# Mutating a minibinder against a YHS domain-containing protein

The target is a YHS domain-containing protein, and the sequence used here may represent just one domain of it. Its binding site consists mostly of loops, which present prolines, aromatic side chains and exposed backbone groups. The binder is a 63-residue minibinder with three helices.

Target sequence: MNMKKITMHVVALLITQISLAQVAPVDENNLAVGGYDVVAYFSGKATKGKAAVSVVHKGATYHFSSKENKAAFRKNPEAYLPQYGGYCAWGVAEKSSKFPVDPETFKVLDGKLYLFFNGPFNGSTFNSLEPWNANEAELLTKADNNWPKIR

Starting binder sequence: MEKMSYKERQMFDFAIHMSADPKLKKEFKKIAENEKDPEYKRLYKKYFVYGEKYVEEQRRKKQ

A model of the two together, with the target as the first chain:
């Protein structure tokens, strides 16, 4: 076994893991997505998970609302992680910025989870899913182009 | 280090990105000043300061 090959594969694996969509905003306990069940979104509901039903994945803790959802996540975690590191898709598209998200404001599009800012902003309430829906195809392209540059 | 809730961690990350560009930093300052919701006004103002300090410290480390 070539020691240089092993070292190169480990470094490449670490770089690849850093480059993969990783949920970056976690709380002080490394809990991702405010404790919302990332699998449940794909059934059309924003659902708080339970601390007793959890998985640690790449240093972040994920809570699930059922053992079935936990099992689905363990089998293929990358299928359920929110795009753009769990930051606001509109913010990435329009501002090249990591806007905070409301875990209740989401969209599953073509099998991928997107989260959105929805809250007080600049003296009023801003729900970023609204302008996203108004121009989704263009904003999705812009967000996909912008995200690698700001990640 | 100060403990950060999920909302606060997201606000800090947002503030860092807004503070790295002078134009975005001016926009962020106005957002914080214009905000009427007491909780969000406090968060925007706090993390404007923290974001500014973080970006300045990173620039010093590159020198």
């Amino acid at each position: 076994m070539n020691m240089k090959k092993i070292t190169m594969h480990v470094v490449a694996l670490l770089i690849t893991q850093i480059s993969l969509a990783q949920v970056a905003p976690v709380d002080e306990n490394n809990l991702a997505v405010g404790g919302y069940d990332v699998v449940a979104y794909f059934s059309g509901k924003a659902t708080k998970g339970k601390a007793a039903v959890s998985v640690v994945h790449k240093g972040a803790t994920y809570h699930f609302s059922s053992k079935e959802n936990k099992a689905a996540f363990r089998k293929n975690p990358e299928a359920y992680l929110p795009q753009y590191g769990g930051y606001c898709a509109w913010g990435v598209a329009e501002k090249s910025s990591k806007f905070p998200v409301d875990p209740e404001t989401f969209k599953v599009l073509d099998g991928k989870l997107y989260l959105f800012f929805n809250g007080p902003f600049n003296g009023s309430t801003f729900n970023s899913l609204e302008p996203w829906n108004a121009n989704e195809a263009e904003l999705l392209t812009k967000a996909d182009n912008n995200w690698p540059k700001i990640r | 280090m100060e403990k950060m809730s999920y909302k606060e961690r997201q606000m800090f990350d947002f503030a860092i990105h807004m503070s790295a560009d002078p134009k975005l930093k001016k926009e962020f300052k106005k957002i914080a000043e214009n905000e009427k919701d007491p909780e969000y006004k406090r968060l925007y103002k706090k993390y404007f300061v923290y974001g500014e300090k973080y970006v300045e410290e990173q620039r010093r480390k590159k020198q």

Every structure and change in binding described here is computed, not measured.

Helix 1 of the binder lies against target Pro25, Tyr87 and the stretch from Lys98 to Val101. The end of helix 2, the following loop and helix 3 meet the target turn from Pro120 to Gly123. Each round mutates the working design, meaning the best binder up to that point.

## The loop beside the target turn

Round 1 introduces Asp37His, and predicted affinity rises. Both side chains rest against target Pro120 from the binder loop. A largely neutral ring may suit the nonpolar proline better than a carboxylate does, although no new contact confirms this. His37 joins the working design.

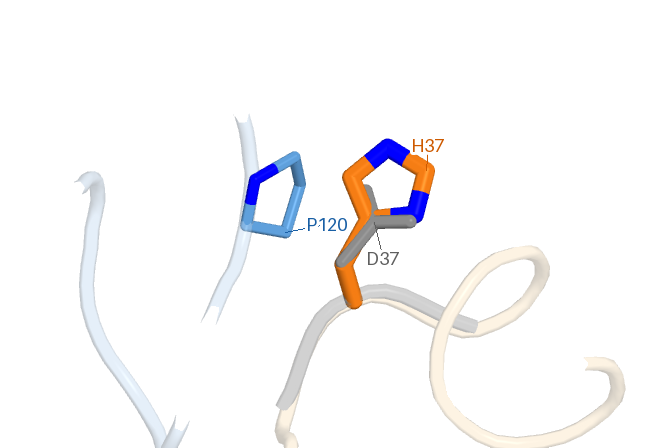
Asp37His beside target Pro120, with the old side chain in gray, the new one in orange and the target in blue. Each close-up shows one of several predicted models, with close polar atoms joined by dashes; the text counts only contacts that most of the models share.

Round 2 combines Gln10Trp, Glu35Trp and Arg60Phe, and predicted affinity falls sharply. In the working design, Gln10 hydrogen-bonds to the backbone of target Val101, Glu35 bonds to the backbone of the target turn, and Arg60 has no lasting contact. The variant cannot be placed reliably on the target. Bulky tryptophans may disrupt both polar sites, but the three effects cannot be separated here.

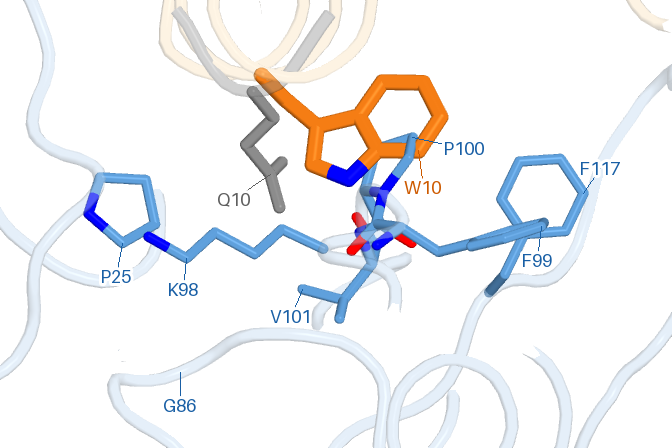
Gln10Trp among target residues including Pro25, Pro100 and Val101.

With Glu35Met alone in round 3, predicted affinity again falls steeply. Binder Glu35 touches target Pro120 and hydrogen-bonds to the backbone of target Phe121, Asn122 and Gly123. Methionine has similar reach but no carboxylate to accept those bonds, which probably explains why no dependable binding mode emerges.

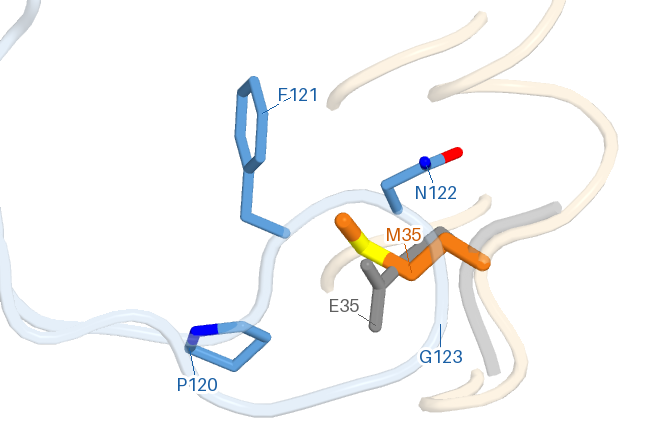
Glu35Met at the target turn from Pro120 to Gly123.

## The flanks of the loop and the binder's tail

Round 4 brings Asn34Thr, Tyr44Leu and Gln63Val, with a large fall in predicted affinity. Binder Asn34 on helix 2 hydrogen-bonds to target Asn122, and binder Tyr44 on helix 3 to the backbone of target Pro120. Leucine lacks tyrosine's hydroxyl and threonine may not reach, so lost bonds are a plausible cause. However, the variant's placement is uncertain, and no single mutation can be blamed.

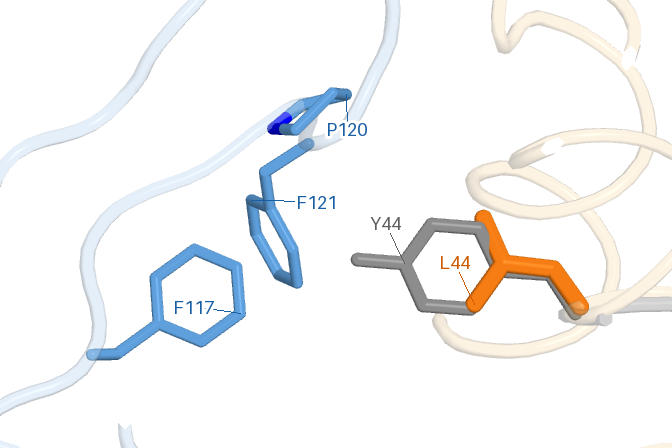
Tyr44Leu near target Phe117, Pro120 and Phe121.

Gln63Trp, in round 5, leaves predicted affinity about level. This is the binder's C-terminal residue, and neither side chain engages the target consistently. The mutation is not kept.

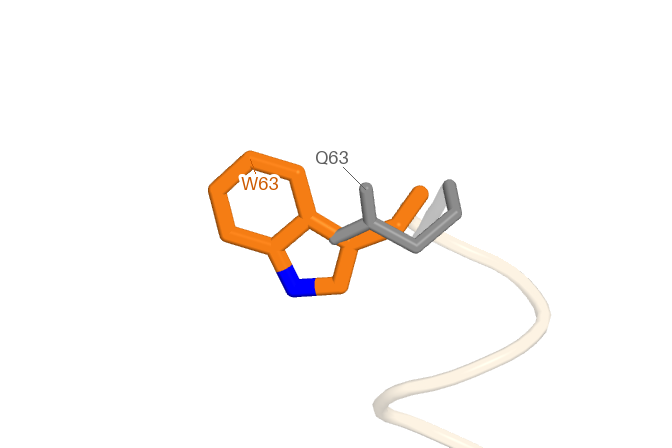
Gln63Trp, with no target residue near enough to draw.

Round 6 tries Gln63Met, and predicted affinity is essentially unchanged. Methionine also finds no stable partner, suggesting that this position contributes little. The working design still carries only Asp37His.

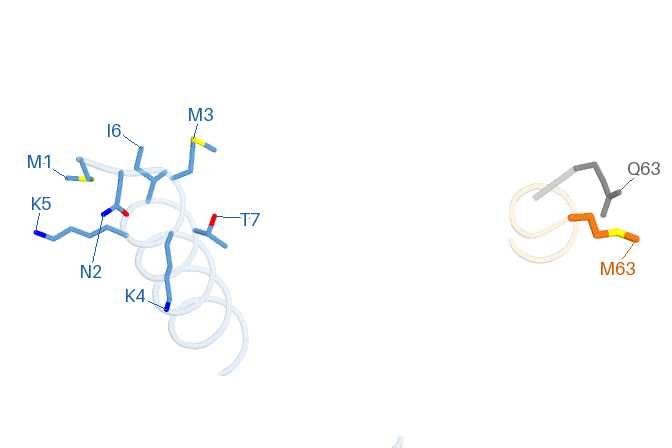
Gln63Met with target residues Met1 to Thr7.

## The two ends of helix 1

In round 7, Tyr6Leu makes predicted affinity fall sharply. Binder Tyr6 sits against target Pro25, Val33, Gly34 and Pro103, whereas the leucine variant has no well-defined position on the target. A broad, flat ring probably covers this patch in a way that a smaller branched chain cannot.

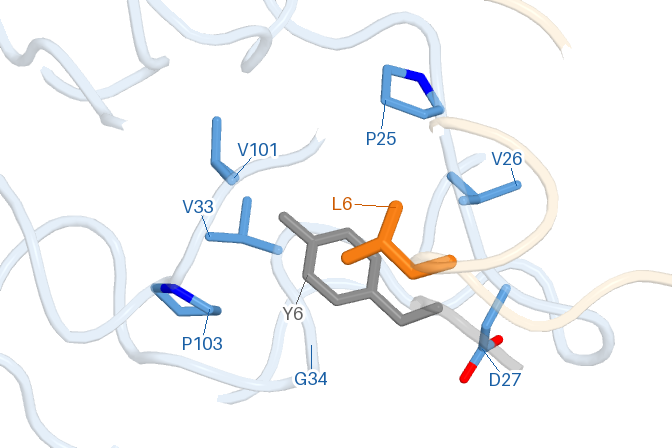
Tyr6Leu among target residues including Pro25, Val33, Gly34 and Pro103.

Round 8 combines Ala15Gly, His17Ser and Lys30Asn, and predicted affinity rises greatly. Beforehand, binder His17 hydrogen-bonds to the backbone of target Ser96 and touches target Ser97 and Ile150. Ser17 instead lies against target Ser97 and Lys98 and bonds to the Lys98 backbone. The binder shifts, bringing its Leu24 against target Lys95 and its Glu35 against target Phe121.

Binder position 15 has no persistent contact in either form, and position 30 only grazes target Asn122. The small serine may let the helix settle more favorably, but its effect is not isolated. All three mutations enter the working design.

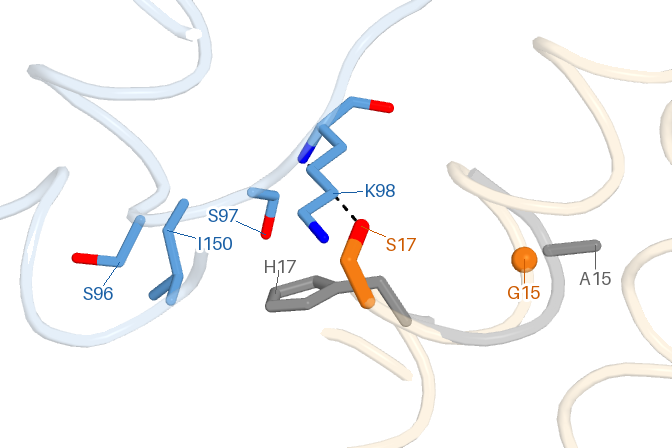
His17Ser and Ala15Gly with target Ser96, Ser97, Lys98 and Ile150.

## Side chains facing the target backbone

Round 9 makes Glu35Asp, and predicted affinity falls steeply. Aspartate keeps the charge, the contact with target Pro120 and the bond to the target Phe121 backbone. It loses the bonds to target Asn122 and Gly123, and some nearby packing goes too. Together with Glu35Met, this suggests that the turn needs both a carboxylate and glutamate's length.

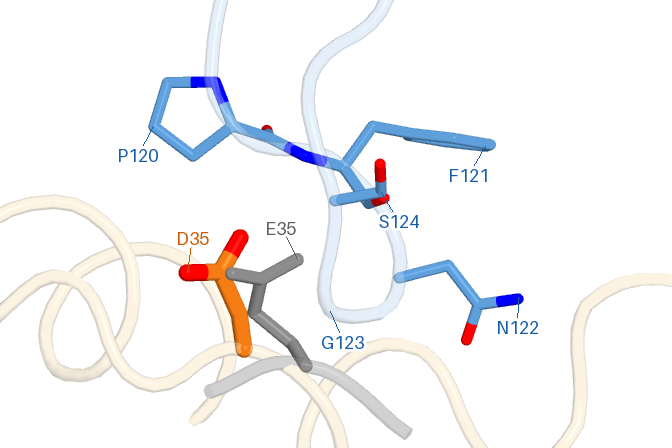
Glu35Asp beside target residues Pro120 to Ser124.

With Gln10Ala in round 10, predicted affinity falls. Alanine still touches target Pro100 but gives up target Pro25 and the bond to the Val101 backbone. The binder shifts and picks up contacts with target Val26 and Ser97, which apparently do not compensate.

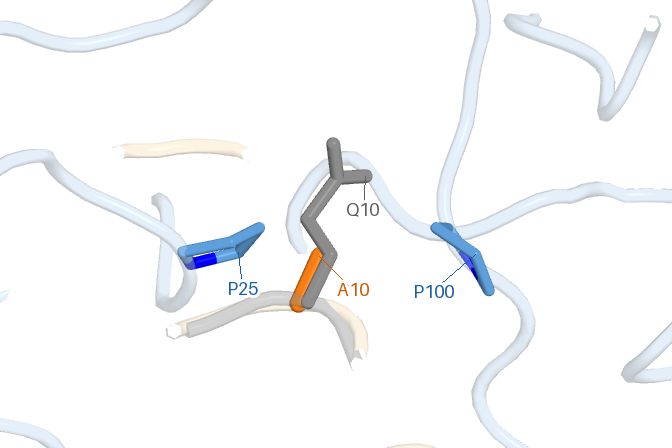
Gln10Ala with target Pro25 and Pro100.

Gln10Thr follows in round 11, and predicted affinity also falls. Threonine retains contact with both target prolines, and a few contacts form elsewhere, yet the bond to target Val101 is again missing. That shared loss points to the value of glutamine's long, polar side chain.

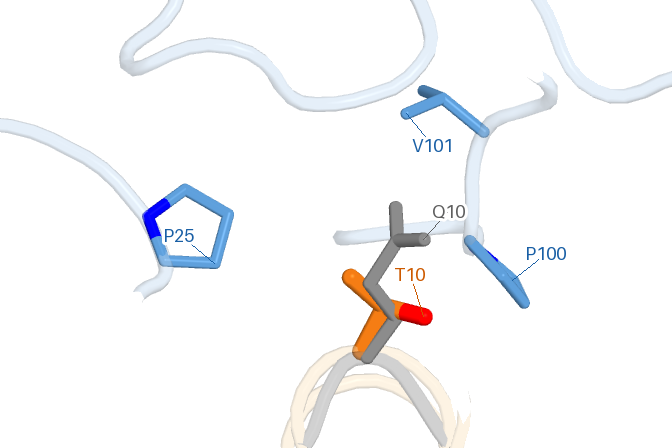
Gln10Thr with target Pro25, Pro100 and Val101.

Round 12 tests Ser17Ile, producing a large fall in predicted affinity. Binder Ser17 bonds to the backbone of target Lys98, while the variant yields no trustworthy complex. Isoleucine probably fits poorly because it is branched and, unlike serine or histidine, has no side-chain group that can form a hydrogen bond.

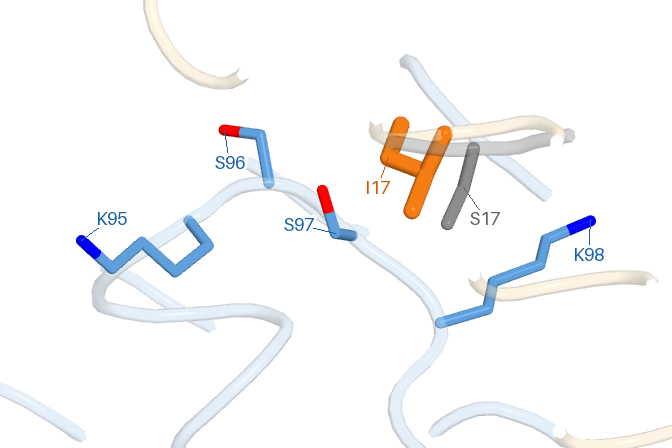
Ser17Ile alongside target residues Lys95 to Lys98.

## The nonpolar contacts and their surroundings

Phe14Pro, Tyr40Trp and Tyr50Lys arrive together in round 13, and predicted affinity falls sharply. Binder Phe14 lies across target Lys98, Phe99 and Pro100, binder Tyr40 meets target Pro120, and binder Tyr50 has no regular partner. How the variant would sit is unclear. Proline removes an aromatic ring and may distort helix 1, though the other mutations could also contribute.

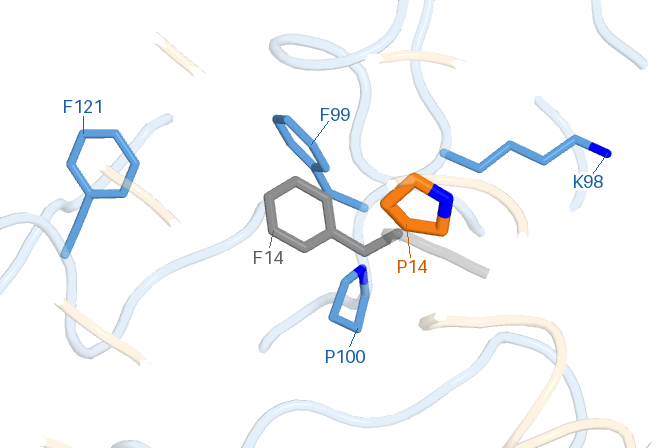
Phe14Pro with target Lys98, Phe99, Pro100 and Phe121.

Round 14 applies Arg9Leu, Phe14Tyr and Ile31Met, and predicted affinity falls a long way. All three alter contacts: binder Arg9 with target Pro25, binder Phe14 with the patch around target Phe99, and binder Ile31 with target Phe121 and Asn122. With no reliable model of the bound variant, the cause remains unresolved.

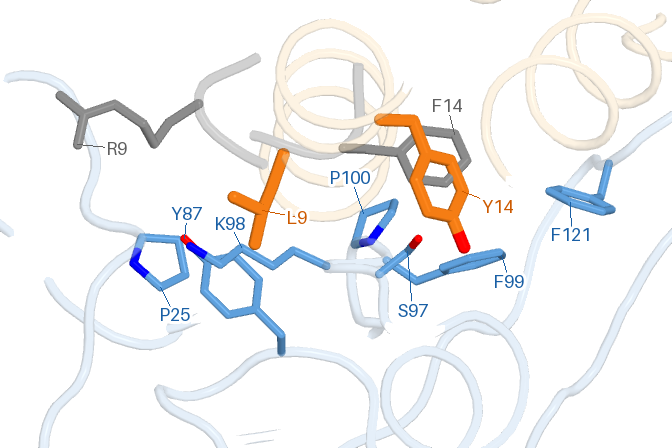
Phe14Tyr and Arg9Leu with target residues including Pro25, Lys98, Phe99 and Pro100.

After Lys45Glu in round 15, predicted affinity falls. Neither residue at this helix 3 position holds a contact with the target, so the charge reversal presumably acts indirectly. Binder Phe14 and Phe28 gain contact with target Phe121, but binder Glu35 loses its bond and packing there, and Phe14 leaves target Lys98.

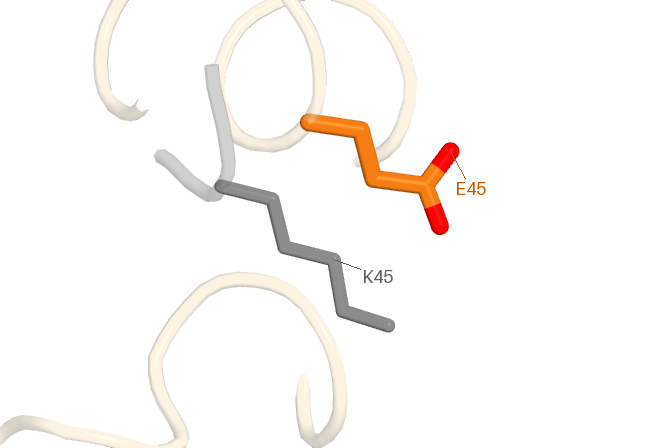
Lys45Glu, with no target residue close enough to show.

Round 16 substitutes Ile31Phe, and predicted affinity falls. Like isoleucine, the ring touches target Phe121 and Asn122, but its bulk may displace its neighbors. Binder Phe14 and Phe28 now reach target Phe121, while binder Phe14, Asn34 and Glu35 lose packing against target Lys98, Asn122 and Phe121, respectively.

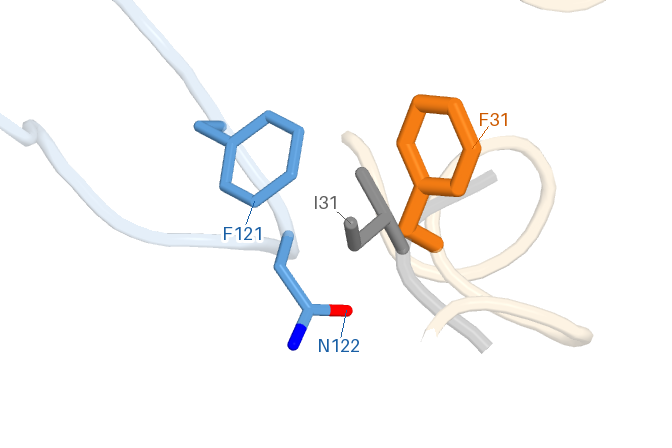
Ile31Phe beside target Phe121 and Asn122.

## Acidic side chains on helices 1 and 2

In round 17, Asp13Lys brings a steep fall in predicted affinity. Binder Asp13 lies against target Tyr87 and hydrogen-bonds to it, whereas the variant settles into no clear binding mode. Lysine cannot accept that bond, and its positive charge may be unwelcome near target Lys98.

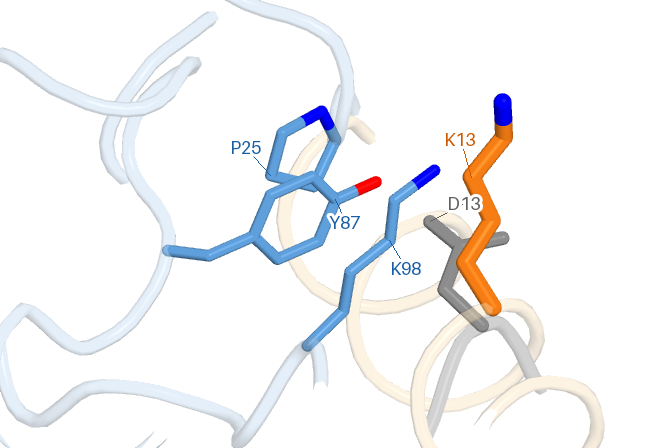
Asp13Lys with target Pro25, Tyr87 and Lys98.

Round 18 introduces Glu27Ile, and predicted affinity holds roughly steady. The salt bridge from binder Glu27 to target Lys95 disappears and isoleucine finds no replacement, while binder Met11 gains contact with target Pro100. The bridge may be worth little, or the new contact may offset its loss. The working design keeps Glu27.

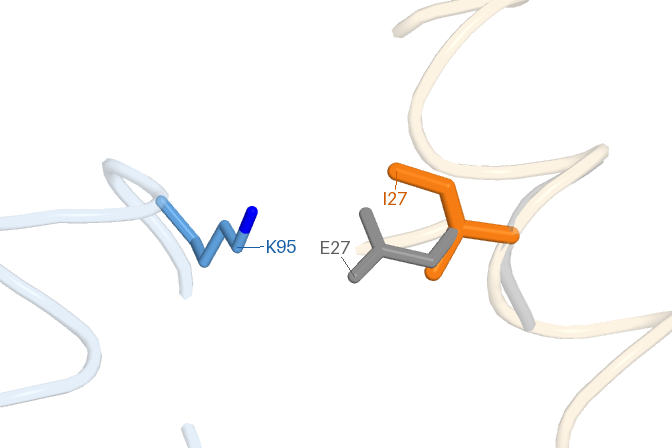
Glu27Ile with target Lys95.

## The whole interface

The best design overall comes from round 8 and carries Ala15Gly, His17Ser, Lys30Asn and Asp37His. Its predicted affinity is far above that of the starting binder, and its interface is modelled with confidence.

Final binder sequence: MEKMSYKERQMFDFGISMSADPKLKKEFKNIAENEKHPEYKRLYKKYFVYGEKYVEEQRRKKQ

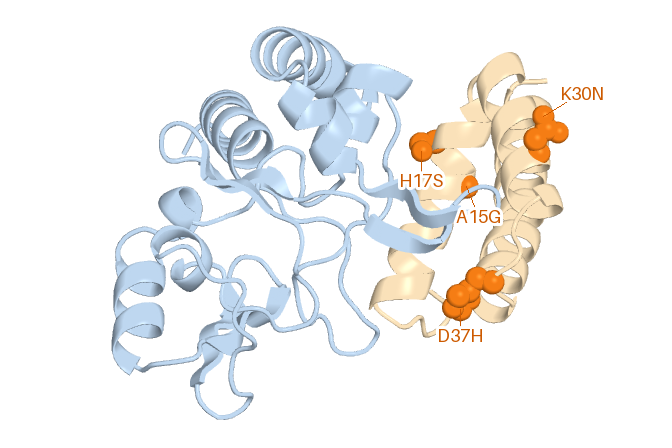
The final complex, with the target in pale blue, the binder in pale orange and side chains that differ from the start as orange spheres.

The predictions favor a binder whose polar side chains have the length to meet this target's exposed backbone. Binder Glu35 is the clearest case, bonding to the target turn at Phe121 to Gly123. Binder Gln10 reaches target Val101, and binder Ser17 bonds to target Lys98, although serine's advantage over histidine is seen only alongside two other mutations.

Around these bonds, the predictions favor an aromatic ring at binder position 6, aspartate at 13 for target Tyr87, isoleucine over phenylalanine at 31, and histidine over aspartate at 37. Binder Phe14, Asn34 and Tyr44 look worth keeping, on the weaker evidence of combined mutations. Binder positions 27 and 63 tolerate the substitutions tried. The changes to avoid, by these predictions, are shortening the side chains at 10 and 35, placing nonpolar ones at 17 and 35, removing the ring at 6, and reversing the charge at 13 or 45.